Designing an antibody Fv against the RNA-binding protein EJF36_00640

A glutamate, flanked by an isoleucine and a valine on a glycine-rich loop, marks the site on this target, the Bacillaceae RNA-binding protein EJF36_00640. The sequence used may be a single domain of it.

Target sequence: MSYEKVSQASKIIIGTKQTVKALKHGEVAEVLVAKDANQSLTVKVVSVAKEQNIPVTIVDSMKKLGKVSGIEVGAATVAILR

Starting antibody: VH: QVQLQESGPGLVAPSQSLSITCTVSGFSLTKLAVNWVRQPPGKGLEWLGMIIRNGGTYYNSALKSRLSISKDNSKSQVFLKMNSLHTDDTARYYCARAPNGGFAYWGQGTTLTVSS VL: DIVLTQSPASLSASVGETVTITCRASGNINDQLAWYQQKQGKSPQLLVYSASSLADGVPSRFSGSGSGTQYSLKINSLQPEDFGSYYCQHYYDASYTFGGGTKLEIK

This is the structural model for those sequences.
Amino acid sequence: MSYEKVSQASKIIIGTKQTVKALKHGEVAEVLVAKDANQSLTVKVVSVAKEQNIPVTIVDSMKKLGKVSGIEVGAATVAILR
Amino acid sequence: QVQLQESGPGLVAPSQSLSITCTVSGFSLTKLAVNWVRQPPGKGLEWLGMIIRNGGTYYNSALKSRLSISKDNSKSQVFLKMNSLHTDDTARYYCARAPNGGFAYWGQGTTLTVSS
Amino acid sequence: DIVLTQSPASLSASVGETVTITCRASGNINDQLAWYQQKQGKSPQLLVYSASSLADGVPSRFSGSGSGTQYSLKINSLQPEDFGSYYCQHYYDASYTFGGGTKLEIK
């Protein structure tokens, strides 16, 4: 279900830094974060999303998150845009 | 079958701009990302950037100010543009795609020479 | 950005020997690491992805290992067709980097 949201989304941003930027611009509907990612890289994006009341969904695999995003490599963070 | 093929001008003068086209087949640009990589003669591989299914672009930070990647989904083409060319930009330019991690599909590459 | 330091830069070995090439990342890349072989004049060919998974058609004498910041490619029982250049690459978090390469020469 969580991965399906990403695969069906027409507007996404990939990557922790790019997601933080999009959050600050008010562009993000939901953030997905892989639990097997290095937490030192993802802690900031989770913090920023929570401060803005943007849903954060934890998924189990960077590999799967990257695949459903269409990049076919691992992704630590994906944002679904409005 | 998945194929990627690069085409470009071959020879360009310094300070000019580069435009290289990657034509893809066997998959849709509306679903999958395409990456650009270059290799100067006798040197290593350098990732340049990628364009994802919704048109978002990501660039090598060292080259970001000079790079622009775009695409035409209906023509199955991805475009790499680079401004303000130097002789150091002489390289073979590849487009590539990654199924399941790593870049498993590469074009043959096209050589760009930057020389007066 | 995460930097990959690949070593050695060049290596000579005889057919039948076993060699190991290493790749060190400046930060944890969660096994998001690939290895490529490139023969002169050809496009790179994927050998290993996800640190230890062999790509389709790659002989079993190639193996990848490692985790966190330390990764290795091992080639058992070198064959004449194995000479060329080898590159590691991370693909962690939408920022991708290649290592500097290792030139493998067969004596």

HC and LC denote the antibody's heavy and light chains, each numbered sequentially. At the start, HC CDR-H1 and CDR-H3 meet the target loop around Glu72, CDR-H2 lies along the target strand carrying Ile14, and LC reaches from target Val73 to Leu41 and Met62. All structures and outcomes here are computed predictions, not measurements. Each trial modifies the incumbent, the best design so far, and is compared with it.

1. Problem: What follows from changing LC Gln32 to Phe in CDR-L1? Solution: The modelled interface deteriorates sharply, and the starting design stays the incumbent. Gln32 rests against target Met62 and hydrogen-bonds to the backbone of target Gly74. With Phe, no reliable pose emerges. A ring cannot supply that bond and may be too bulky here.

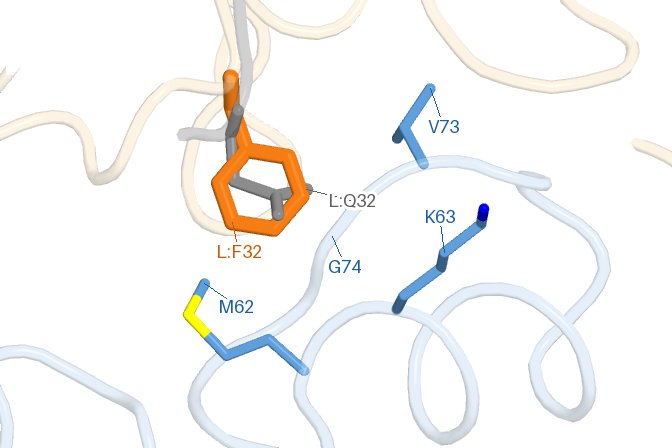
LC Gln32 to Phe near target Met62, Lys63, Val73 and Gly74, with the old side chain gray, the new one orange and target residues blue. Throughout, dashed lines are the polar contacts of just the one model drawn; the text counts only contacts that most of the models share.

2. Problem: How do HC Pro99 to Gly in CDR-H3 and LC Ile29 to Phe in CDR-L1 fare together? Solution: The pair outperforms the incumbent in silico and is carried forward. HC position 99 only grazes target Glu72, before and after, and LC position 29 makes no lasting contact. Elsewhere, LC Asp93 gains hydrogen bonds to the backbone of target Gly74 and Ala76, while HC Asn54 loses its bond to target Ile12 and HC Arg97 its salt bridge with Glu72. The effect seems indirect, perhaps through loop shape, and neither replacement can be credited alone.

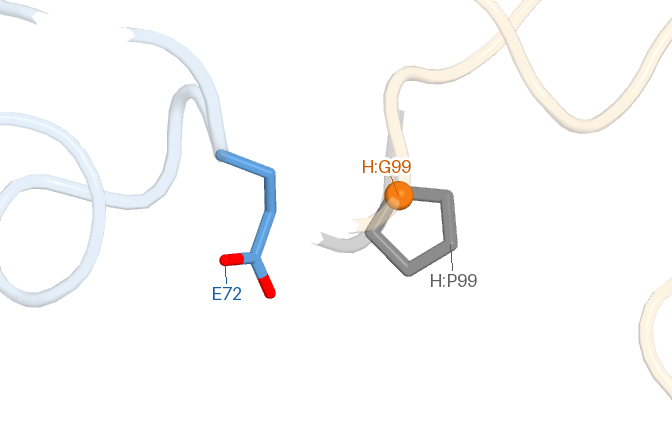
HC Pro99 to Gly beside target Glu72.

3. Problem: What does LC Asp93 to Ala do in CDR-L3? Solution: It is predicted to weaken binding and is dropped. Asp93 packs against target Gly15 and Ala76 and forms hydrogen bonds with target Thr16, Gly74, Ala76 and Thr77, mostly to their backbone. Ala merely brushes Gly15. A carboxylate suits exposed backbone NH groups, so its removal probably undoes this network.

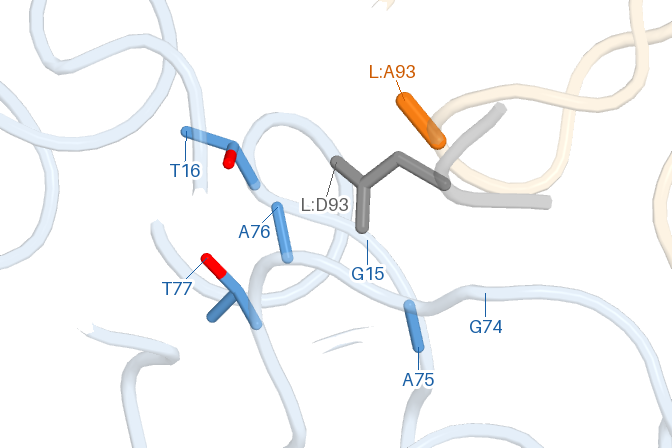
LC Asp93 to Ala among target Gly15, Thr16, Gly74, Ala75, Ala76 and Thr77.

4. Problem: How does HC Ala33 to Phe in CDR-H1 compare? Solution: The variant underperforms in silico, so Ala stays. Ala33 shares a backbone hydrogen bond with target Gly70 and sits against target Ile71. Phe touches both and reaches target Ile14, but the bond disappears, and HC Met50 and Ile52 lose their packing on Ile71 and Ile14, respectively. The ring appears to crowd out its neighbours.

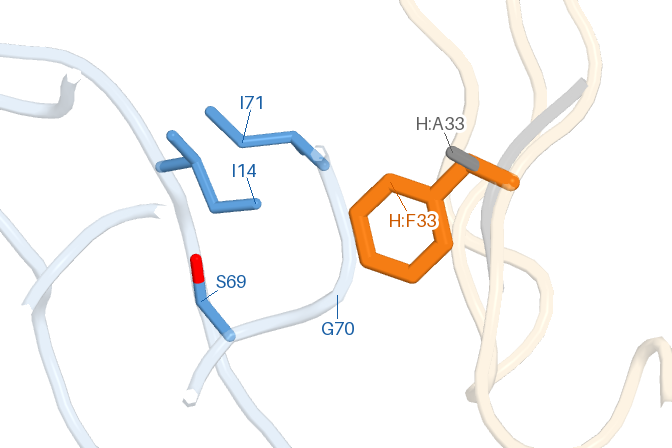
HC Ala33 to Phe with target Ile14, Ser69, Gly70 and Ile71.

5. Problem: What is the effect of HC Gly102 to Leu in CDR-H3? Solution: This replacement is expected to reduce affinity and is not kept. Gly102 lies at the fringe of target Val73, and Leu only skims Val73 and Glu72. LC Gln32 gains packing on target Gly74, but LC Tyr92 leaves target Met62 and LC Asp93 loses a hydrogen bond to target Thr16. The added bulk may disturb the neighbouring LC loop while burying little itself.

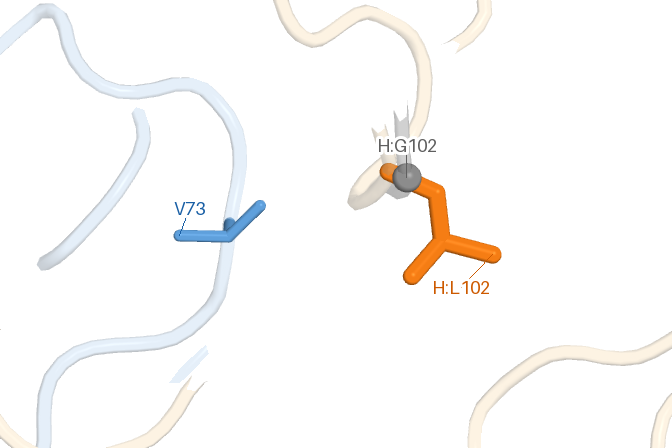
HC Gly102 to Leu near target Val73.

6. Problem: What comes of LC Ala94 to Leu in CDR-L3? Solution: The replacement is predicted to be strongly deleterious, and the incumbent stands. Ala94 nestles against target Ile14, whereas the Leu variant has no dependable pose. Although the partner is hydrophobic, there may be room for little more than a methyl group.

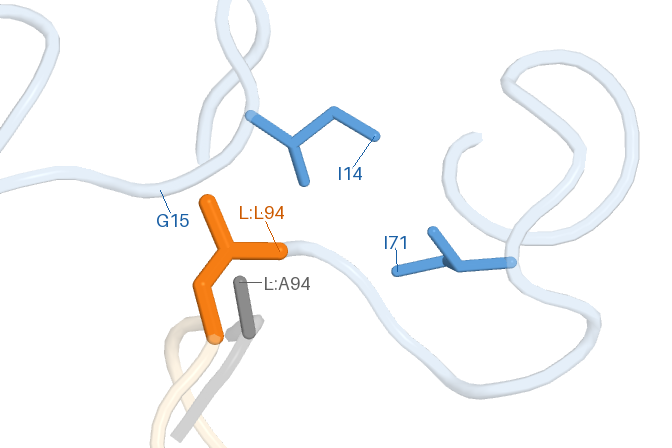
LC Ala94 to Leu, laid onto the earlier design's pose, with target Ile14, Gly15 and Ile71.

7. Problem: What happens with HC Ala33 to Pro? Solution: The modelled interface deteriorates severely, and Ala is retained. The variant cannot be placed with confidence, so nothing can be said to replace Ala's contacts with target Gly70 and Ile71. Proline lacks a backbone NH and restricts the chain's shape, either of which could spoil the pairing with Gly70.

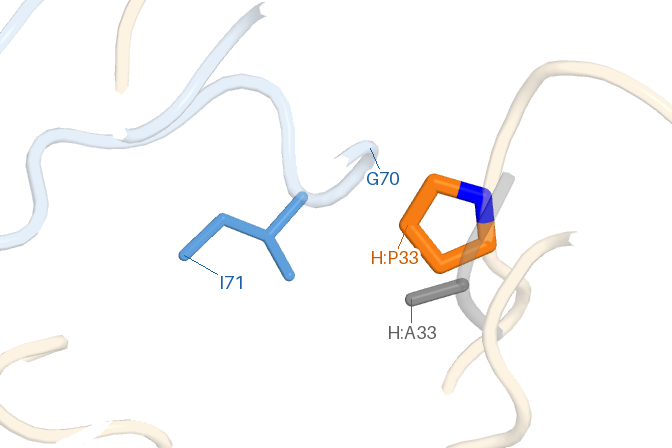
HC Ala33 to Pro beside target Gly70 and Ile71.

8. Problem: What results from combining HC Tyr58 to Lys in CDR-H2 with HC Gly101 to Thr in CDR-H3? Solution: Together they are predicted to weaken binding, and neither is kept. Tyr58 hydrogen-bonds to the backbone of target Ile14 and lies against Ile14 and Gln18, which Lys hardly touches. Thr101 preserves Gly's backbone bond with target Glu72. HC Asn54 gains a bond to target Ser10, and LC Gln32 slips off target Met62. Losing the tyrosine is a plausible cause, but the two effects are not separated.

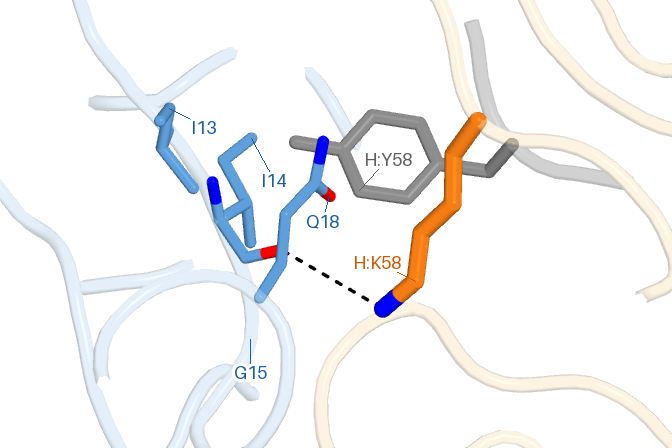
HC Tyr58 to Lys with target Ile13, Ile14, Gly15 and Gln18.

9. Problem: How does HC Gly101 to Asp fare on its own? Solution: It is expected to enhance affinity greatly and becomes the incumbent. Asp keeps the backbone bond with target Glu72 and adds a hydrogen bond to the backbone of target Gly74, which neither Gly nor Thr makes. HC Ile52 now packs on target Ile12, HC Asn54 bonds to target Ser10, and LC Asn30 meets target Leu41. LC Asp93 gives up its bonds to Gly74 and Ala76, and LC Tyr92 its contact with target Met62. A second attachment to the central loop likely outweighs those losses.

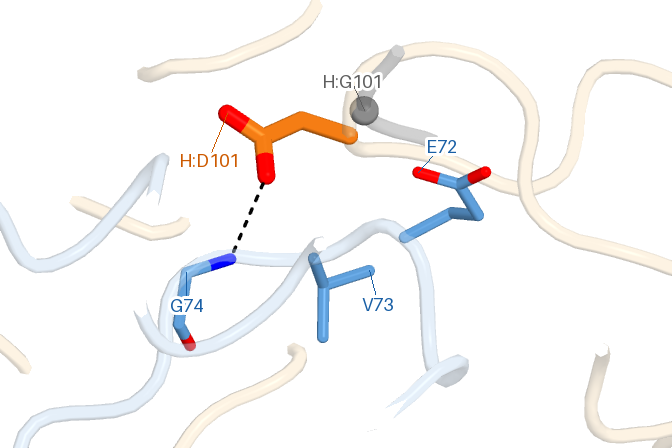
HC Gly101 to Asp alongside target Glu72, Val73 and Gly74.

10. Problem: What does HC Asn54 to Asp change in CDR-H2? Solution: The modelled interface improves, and the replacement is carried forward. Asn hydrogen-bonds to the backbone of target Ser10; Asp instead bonds to that of target Ile12 and packs against target Lys11. HC Arg53 loses a bond to target Ser69. A negative charge may suit the nearby lysine, although no salt bridge appears.

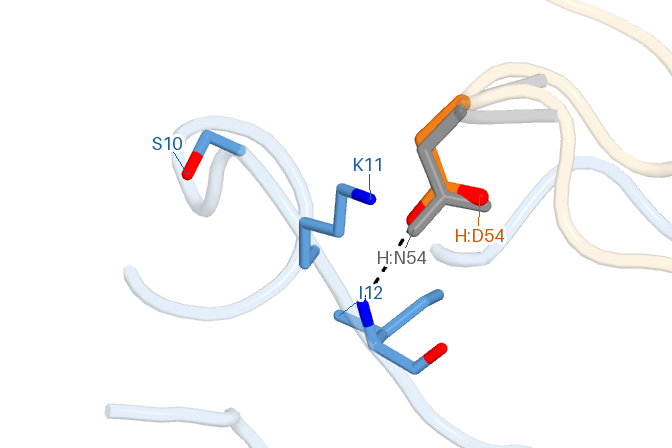
HC Asn54 to Asp by target Ser10, Lys11 and Ile12.

11. Problem: What about LC Phe29 to Leu? Solution: It is predicted to be neutral, and Phe remains. Phe just brushes target Leu41, and Leu has no persistent contact. New contacts elsewhere, including HC Asp101 with target Lys63 and LC Tyr96 with target Val73, bring no net gain. The aromatic ring seems dispensable at this peripheral position.

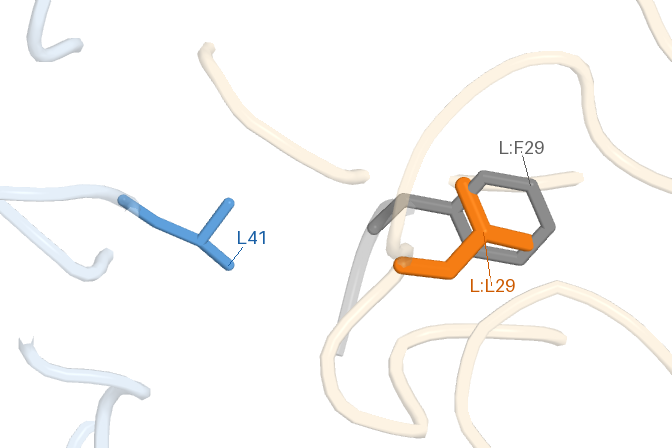
LC Phe29 to Leu near target Leu41.

12. Problem: How do HC Leu32 to Thr in CDR-H1 and LC Tyr92 to Phe in CDR-L3 perform as a pair? Solution: They roughly match the incumbent in silico and are not adopted. Thr largely gives up Leu's packing on target Gly70 and Glu72. Phe keeps Tyr's contact with target Leu41 and adds target Ala76, while HC Arg53 settles against target Ser69. Both replacements may be tolerated, or a gain may offset a loss.

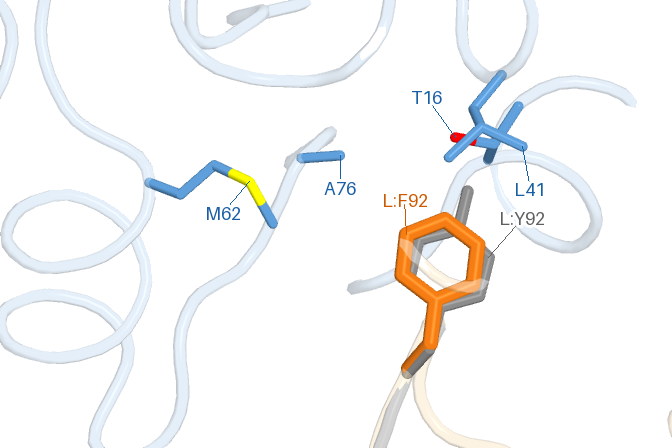
LC Tyr92 to Phe with target Thr16, Leu41, Met62 and Ala76.

13. Problem: What is the consequence of LC Tyr96 to Leu in CDR-L3? Solution: The change is predicted to be deleterious, so Tyr stays. Tyr lightly touches target Ile71 and Val73, while Leu makes no steady contact, and HC Arg53 gains packing on target Ser69. These small differences explain little; the ring may help support the junction between HC and LC.

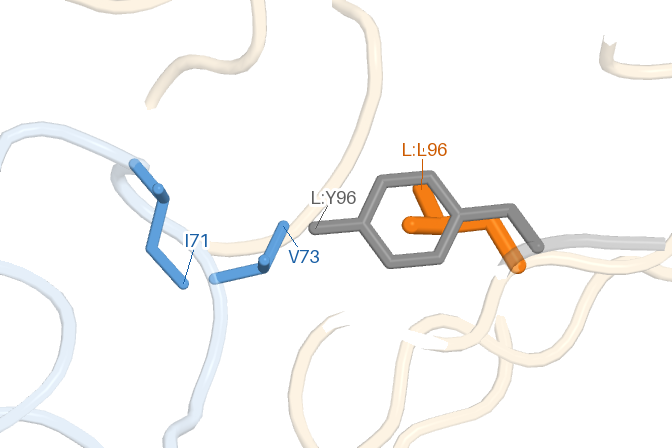
LC Tyr96 to Leu near target Ile71 and Val73.

14. Problem: What follows from HC Ala33 to Leu together with LC Tyr91 to Ile in CDR-L3? Solution: The combination underperforms in silico and is set aside. Ile91 packs on target Val73 as Tyr does. Leu33 still meets target Ile71 but lacks the backbone bond with target Gly70, and HC Met50 again loses Ile71. HC Arg53 trades target Ala9 for Ser69, and HC Asn100 loses its bond to target Lys63. The echo of Phe33 suggests crowding, though Ile91 may share responsibility.

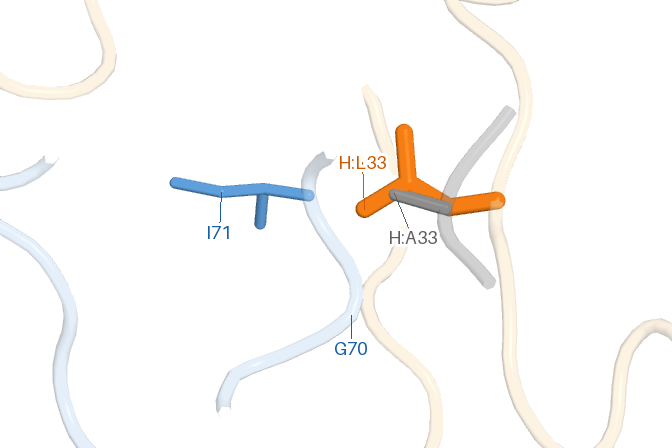
HC Ala33 to Leu beside target Gly70 and Ile71.

15. Problem: What does LC Ala94 to Phe do? Solution: It is expected to reduce affinity sharply, and the incumbent holds. The pose shifts, and Ala's packing on target Ile14 gives way to a glancing contact with target Ile71. HC Ile52, HC Asn100 and LC Asn30 lose contacts with target Ile12, Lys63 and Ala37, respectively. As with Leu, the side chain is probably too large for the space.

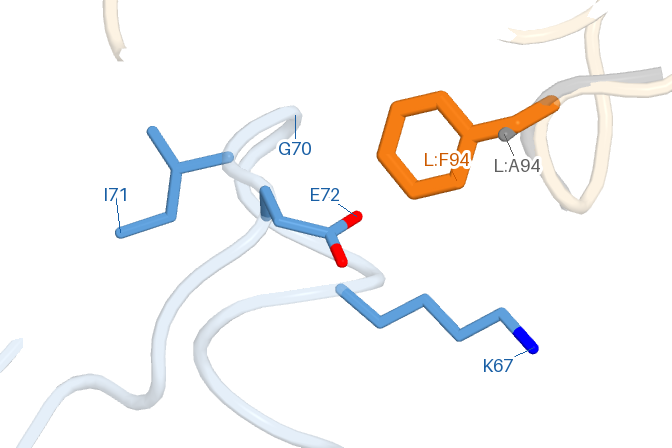
LC Ala94 to Phe, with the old binder laid onto the new pose, near target Lys67, Gly70, Ile71 and Glu72.

The best design overall comes from trial 10 and carries HC Asn54 to Asp, HC Pro99 to Gly, HC Gly101 to Asp and LC Ile29 to Phe. It far outperforms the start in silico, and its interface is predicted with confidence.

Final antibody: VH: QVQLQESGPGLVAPSQSLSITCTVSGFSLTKLAVNWVRQPPGKGLEWLGMIIRDGGTYYNSALKSRLSISKDNSKSQVFLKMNSLHTDDTARYYCARAGNDGFAYWGQGTTLTVSS VL: DIVLTQSPASLSASVGETVTITCRASGNFNDQLAWYQQKQGKSPQLLVYSASSLADGVPSRFSGSGSGTQYSLKINSLQPEDFGSYYCQHYYDASYTFGGGTKLEIK

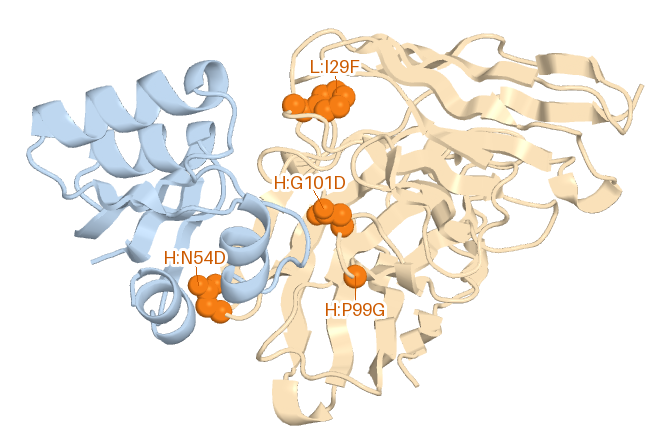
The whole final complex, with the target pale blue, the binder pale orange and side chains that differ from the start as orange spheres.

What does this target want from a binder? The predictions favor short polar side chains that meet its exposed backbone: HC Asp101 at target Glu72 and Gly74, HC Asp54 at target Ile12 beside Lys11, LC Asp93 at target Thr16 and Lys17, and LC Gln32 at target Gly74. They favor small residues where the fit appears close: HC Ala33 at target Gly70 and Ile71, LC Ala94 at target Ile14, and HC Gly102 near target Val73. Tyrosine is preferred to Leu at LC 96 and, less certainly, to Lys at HC 58, while LC 29 accepts Phe or Leu. The predictions argue against proline at HC 33, against enlarging the small residues, and against trading hydrogen bonds to the target's backbone for hydrophobic bulk.